Client: The target is the ISPpu9 transposase: MAEAKSKLKIINPDAAGIDIGSTVHYVCVPEGRDKQHIQKFGCFTVDLHNLAKWLKKCQVRTVAMESTGVYWIPLFQILESYKFEVKLVNARHVKNVPGRKSDVQDCQWLQQLHSYGLLQGSFRPENLFKISER

The starting minibinder is: QPKLVTRKEFRKELREFRKLVRENPEMGYEVRYENIEILFEETESPYYLQGLFNIMKGLLAKYKAEAAAARAAQ

Consultant: All structures here, and all effects on binding, are computed rather than measured.

Client: Summarise what the binder variant with N35L and G58S does to binding.

Consultant: Predicted binding falls sharply. The binder's Asn35, in helix 2, hydrogen-bonds to the backbone of target Lys9 and Tyr116, while Gly58, in helix 3, only grazes target Gln120. The variant has no reliable docking arrangement. Leucine's side chain cannot make those bonds, a plausible cause, though Ser58 may contribute.

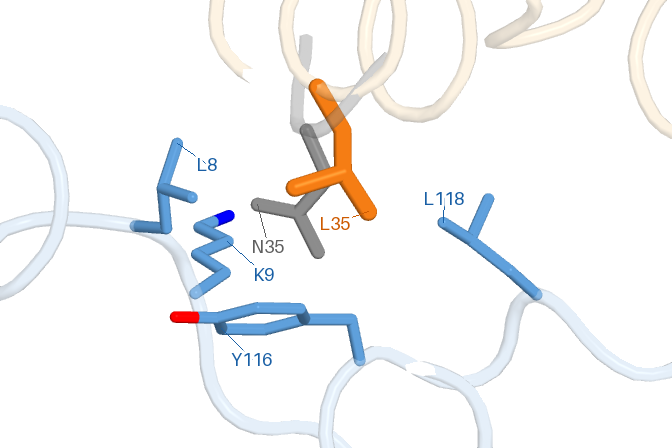
N35L, with the old side chain gray, the new one orange, and target Leu8, Lys9, Tyr116 and Leu118 blue. In every panel, a dashed line is a polar contact in that particular model; the text goes by what most predictions agree on, which may be fewer bonds.

Client: Is binding gained or reduced with R32D and I36M?

Consultant: Greatly reduced, in the prediction. In binder helix 2, Arg32 lies against target Ile11, Gly117 and Leu118 and bonds to the Gly117 backbone, while Ile36 meets target Leu118. The variant finds no convincing placement. Aspartate may be too short and acidic here, or methionine too flexible.

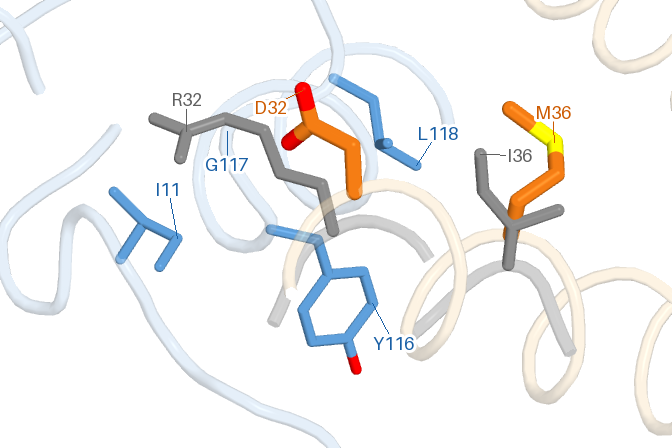
R32D and I36M beside target Ile11, Gly117 and Leu118.

Client: I'm worried R32Q with E42T might wreck binding. Should I be?

Consultant: No, binding is predicted to improve. The binder's Gln32 gives up target Ile11 but keeps the Gly117 backbone bond and Leu118 contact, suggesting that a neutral hydrogen-bond donor suffices. Thr42 loses Glu42's contact with target Ala4. Elsewhere, binder Pro2 reaches target Pro98, and binder Tyr48 bonds to target Gln112. This pair becomes the baseline.

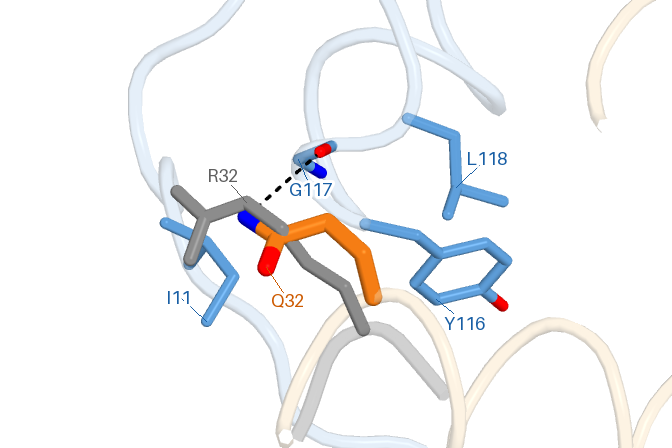
R32Q beside target Ile11, Gly117 and Leu118.

Client: What happens when the binder carries L39F and Y48Q?

Consultant: Modelled binding deteriorates. Leu39, in helix 2, touches target Leu8 and Tyr116, and phenylalanine adds Trp109 and Leu118. However, replacing Tyr48 in helix 3 removes the bond to target Gln112 and most of its packing against Trp109, and the binder shifts. Losing that ring may outweigh the added contacts.

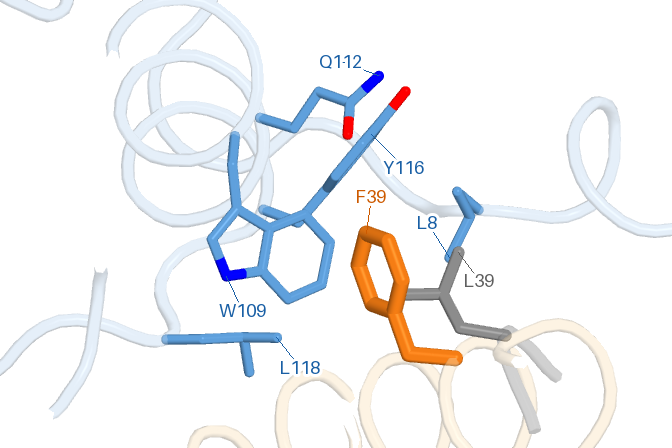
L39F among target Leu8, Trp109, Tyr116 and Leu118.

Client: Summarise the consequence of N35R with Y47H.

Consultant: Much weaker predicted binding. In the baseline, Asn35 bonds to the target backbone and Tyr47, in helix 3, rests on target Val97 and Pro98. The variant cannot be placed reliably. Arginine may be too long for asparagine's site, and histidine may cover the nonpolar loop poorly.

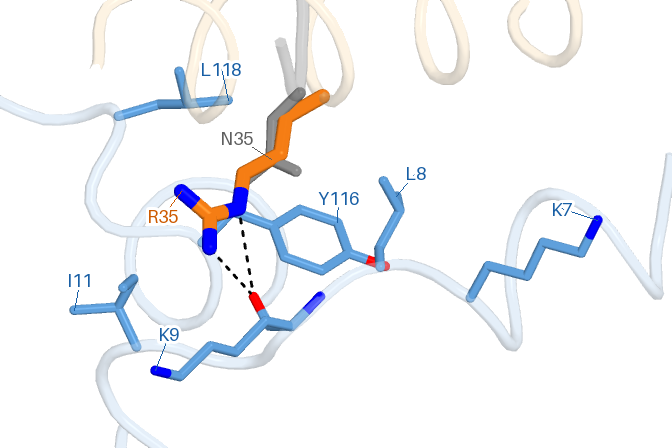
N35R near target Leu8, Lys9 and Tyr116.

Client: Is binding gained or reduced with Y47L and K62S?

Consultant: Predicted binding is heavily reduced. The substitutions remove the ring lying on target Val97 and Pro98 and the helix 3 lysine reaching target Gln120. No dependable complex emerges, so the cause is uncertain, but hydrophobicity alone may not suffice at position 47.

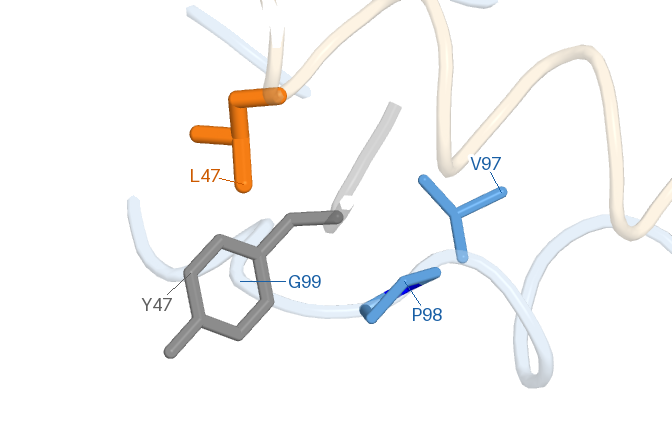
Y47L beside target Val97, Pro98 and Gly99.

Client: Should I worry about Q50L with L52F?

Consultant: Yes, binding is predicted to worsen greatly. In binder helix 3, Phe52 settles against target Trp109, which Leu52 only brushes. But Leu50 loses Gln50's contact with target Val97, and binder Tyr48 loses its bond to target Gln112. The added bulk may disturb neighbouring side chains.

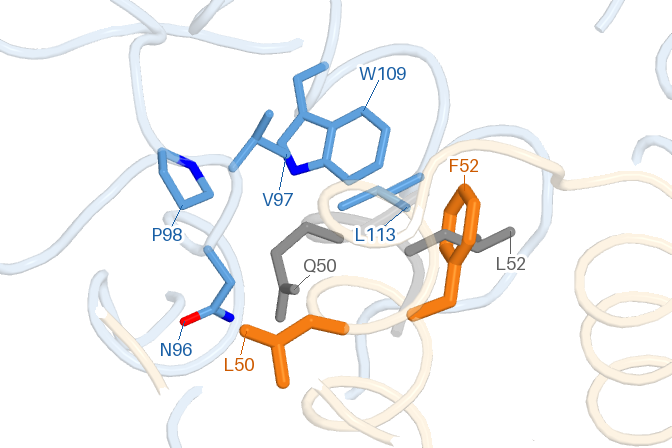
L52F and Q50L near target Asn96, Val97 and Trp109.

Client: What happens with V31P and T43V?

Consultant: Computed binding improves. Pro31, in helix 2, loosens Val31's contact with target Lys9 and Ile11. In the binder's loop, Val43 meets target Trp109, whereas Thr43 has no stable partner. Trading a hydroxyl for a methyl plausibly suits that ring, though neither substitution is tested alone. The binder shifts, bringing its Leu39, Tyr47 and Tyr48 against target Trp109, Asn96 and Lys95 respectively, while losing its Pro2 contact and the bond to target Gln112. Both substitutions join the baseline.

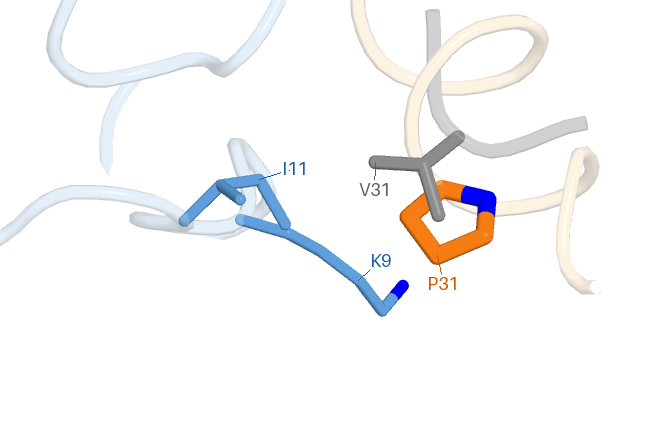
V31P beside target Lys9 and Ile11.

Client: Summarise the effect of N35Q with Y48T.

Consultant: A large predicted loss. The binder's Gln35 keeps the bonds to the target backbone. Its Tyr48, however, now lies against target Lys95, Asn96 and Trp109 and bonds to Gln105 and Asp106, whereas threonine scarcely reaches Trp109. Binder Leu39 and Val43 also leave that tryptophan. Losing tyrosine seems the likelier cause.

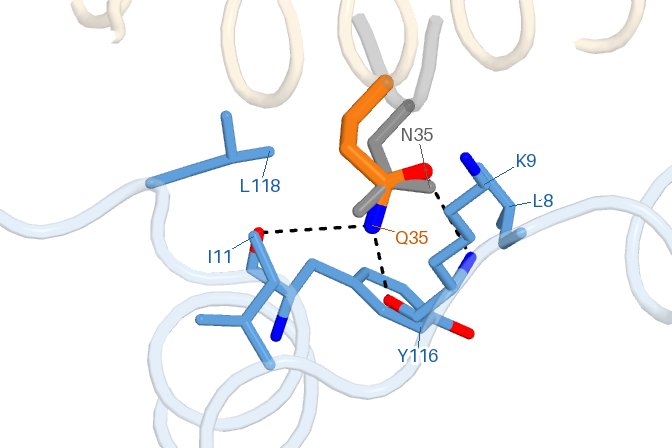
N35Q beside target Leu8, Lys9 and Tyr116.

Client: Is binding gained or reduced with P31W and I36L?

Consultant: Reduced, by prediction. Trp31 engages target Ile11 more fully than proline does, and Leu36 retains target Leu118. Binder Leu52 gains target Trp109, but binder Leu39, Tyr47 and Tyr48 lose their recently acquired contacts. A local gain may come at the cost of fit elsewhere.

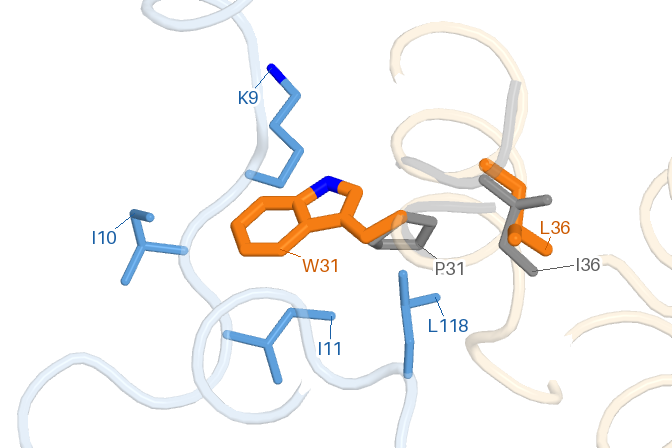
P31W and I36L near target Lys9, Ile11 and Leu118.

Client: Might I38Y with G51V wreck binding?

Consultant: Yes, a steep decline is expected. Ile38, in helix 2, nestles against target Ala4, Lys7 and Leu8, while tyrosine keeps only Leu8. In helix 3, Gly51 skims target Arg92 and His93, whereas valine presses on Val94 and Trp109. Binder Leu39 and Val43 lose target Trp109, so the larger side chains may crowd the interface.

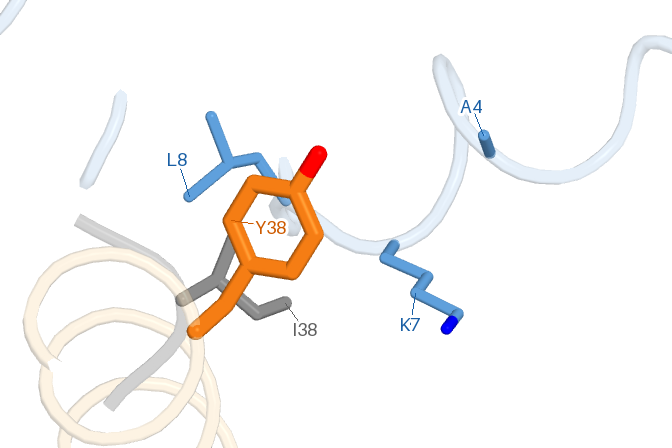
I38Y beside target Ala4, Lys7 and Leu8.

Client: What happens with P31W and I55S?

Consultant: Binding is expected to deteriorate. Trp31 covers target Lys9 and Ile11. In helix 3, Ser55 exchanges isoleucine's packing against target His93, Leu113 and Leu118 for a bond to the Leu118 backbone, probably poor compensation on a largely nonpolar patch. Trp31 appears in the earlier weakened variant too, so it may share responsibility.

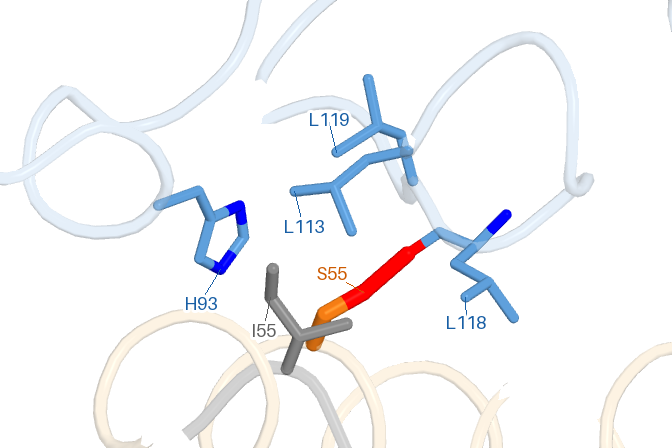
I55S among target His93, Leu113 and Leu118.

Client: Summarise the consequence of N54S with L59I.

Consultant: Enhanced predicted binding. In binder helix 3, Ser54 preserves asparagine's contact with target His93, while Ile59 keeps target Leu118 and adds Gln120. Isoleucine's branching may fit this edge better, although the smaller serine could also help. Both enter the baseline.

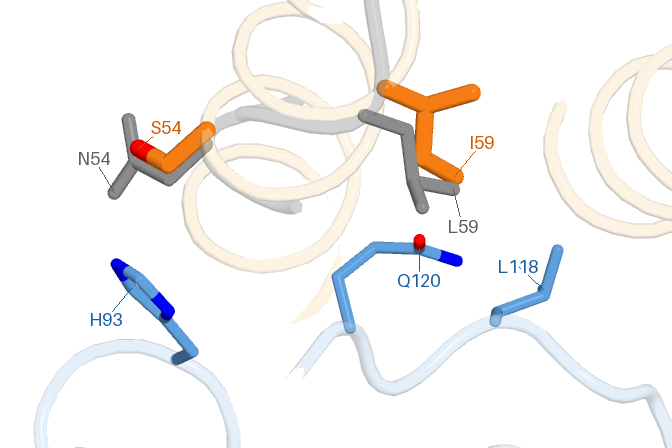
L59I and N54S beside target His93, Leu118 and Gln120.

Client: Is binding gained or reduced with T42N and Y47D?

Consultant: Strongly reduced, as modelled. Asn42 meets target Ala4 more closely than threonine does, but Asp47 surrenders most of tyrosine's contact with target Asn96, Val97 and Pro98. The binder moves, its Val43 leaves target Trp109, and its Ser45 loses a bond to target Asn96. A short, charged side chain probably covers this loop poorly.

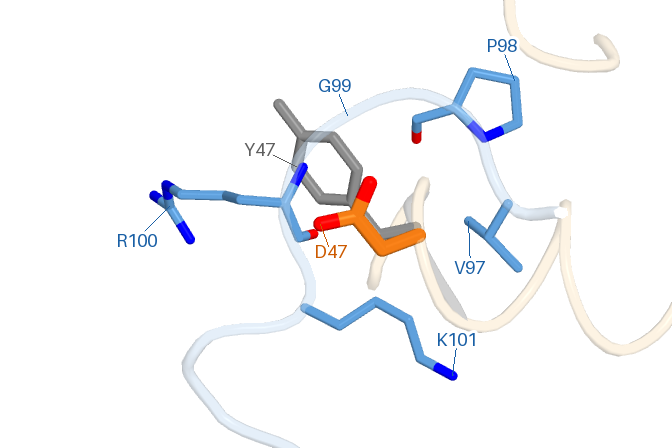
Y47D near target Val97 and Pro98, with the old binder laid onto the new pose.

Client: I'm worried about I38K with Y47E. Should I be?

Consultant: Yes, predicted binding is far worse. Lys38 keeps target Lys7 and Leu8 but loses Ala4, and Glu47 retains only target Val97. Binder Tyr48 also loses target Val94 and Lys95. Both substitutions put charge where nonpolar packing seems useful.

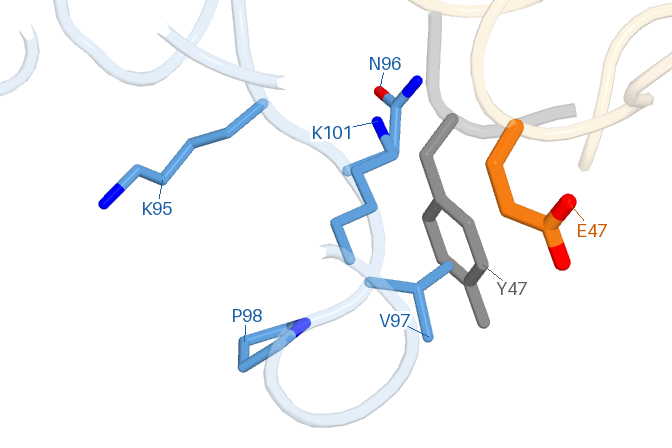
Y47E beside target Asn96, Val97 and Pro98.

Client: What happens with N35Q and I55N?

Consultant: Modelled binding deteriorates severely. Gln35 again keeps the backbone bonds, though it loses packing against target Leu8 and Tyr116. Asn55 only skirts the patch around target His93 and Leu118 that isoleucine fills. Polarity there may be costly, but glutamine's extra length could matter too.

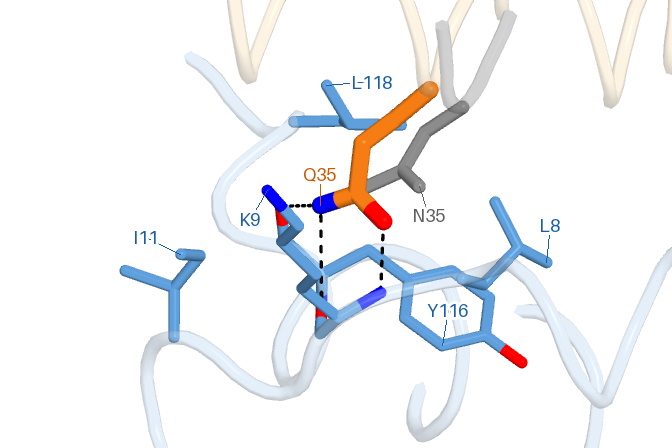
N35Q near target Leu8, Lys9, Tyr116 and Leu118.

Client: Summarise the effect of T42E with Y47E.

Consultant: Greatly reduced predicted binding. Glu42 restores packing against target Ala4, while Glu47 touches target Asn96 and Pro98 but loses Val97. The binder's Val43 contact and Ser45 bond also disappear. Again, an acid seems a poor replacement for the ring.

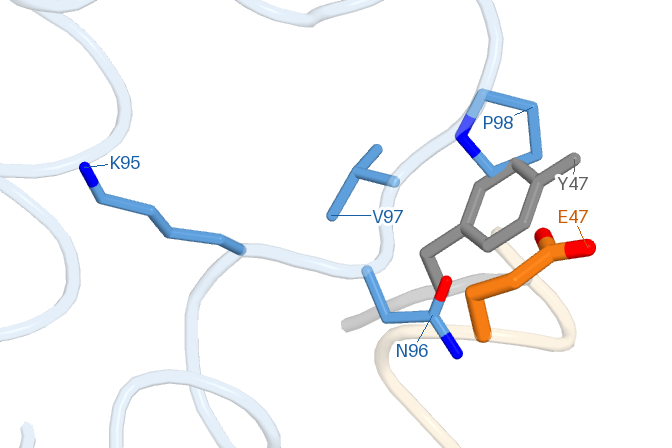
Y47E near target Lys95, Asn96, Val97 and Pro98.

Client: Which design is best overall?

Consultant: The baseline carrying V31P, R32Q, E42T, T43V, N54S and L59I, which has a confidently modelled interface and far better predicted binding than the start: QPKLVTRKEFRKELREFRKLVRENPEMGYEPQYENIEILFETVESPYYLQGLFSIMKGILAKYKAEAAAARAAQ

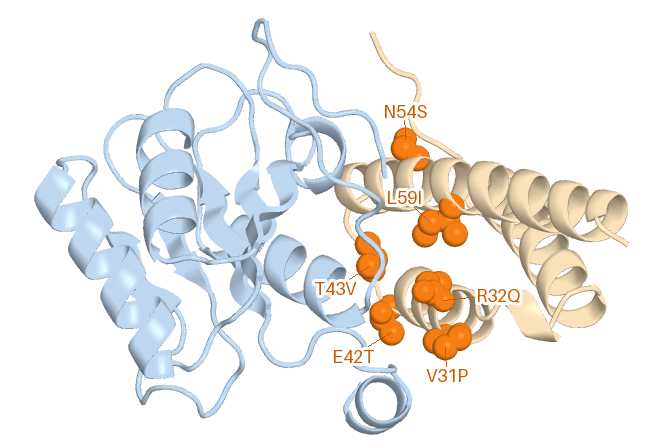
The final complex, with the target pale blue, the binder pale orange, and side chains that differ from the start as orange spheres.

Client: What does this target want from a binder?

Consultant: The predictions favor snug nonpolar packing with well-placed hydrogen bonds, although paired substitutions make each individual preference an inference.

In binder helix 2, they favor Asn35 for bonding to the backbone of target Lys9 and Tyr116, and neutral Gln32 beside target Leu118. Aliphatic Ile36, Ile38 and Leu39 cover the surface around target Leu8, Tyr116 and Leu118, and binder Glu34 forms a salt bridge with target Lys9.

In the binder's loop, they favor small, nonpolar Val43 against target Trp109. Helix 3 does best with Tyr47 over target Asn96, Val97 and Pro98, and with Tyr48, which both lies against target Trp109 and bonds to Gln105 and Asp106. Isoleucines at binder positions 55 and 59 complete the packing around target Leu118.

The predictions argue against replacing the binder's Asn35 or either interface tyrosine, especially with an acid at 47. They also disfavor variants with aspartate at 32, polar residues at 55, or added bulk at 31, 38, 51 or 52. A new contact seems worth little if it unseats the binder from target Trp109 or the Lys95 to Pro98 loop.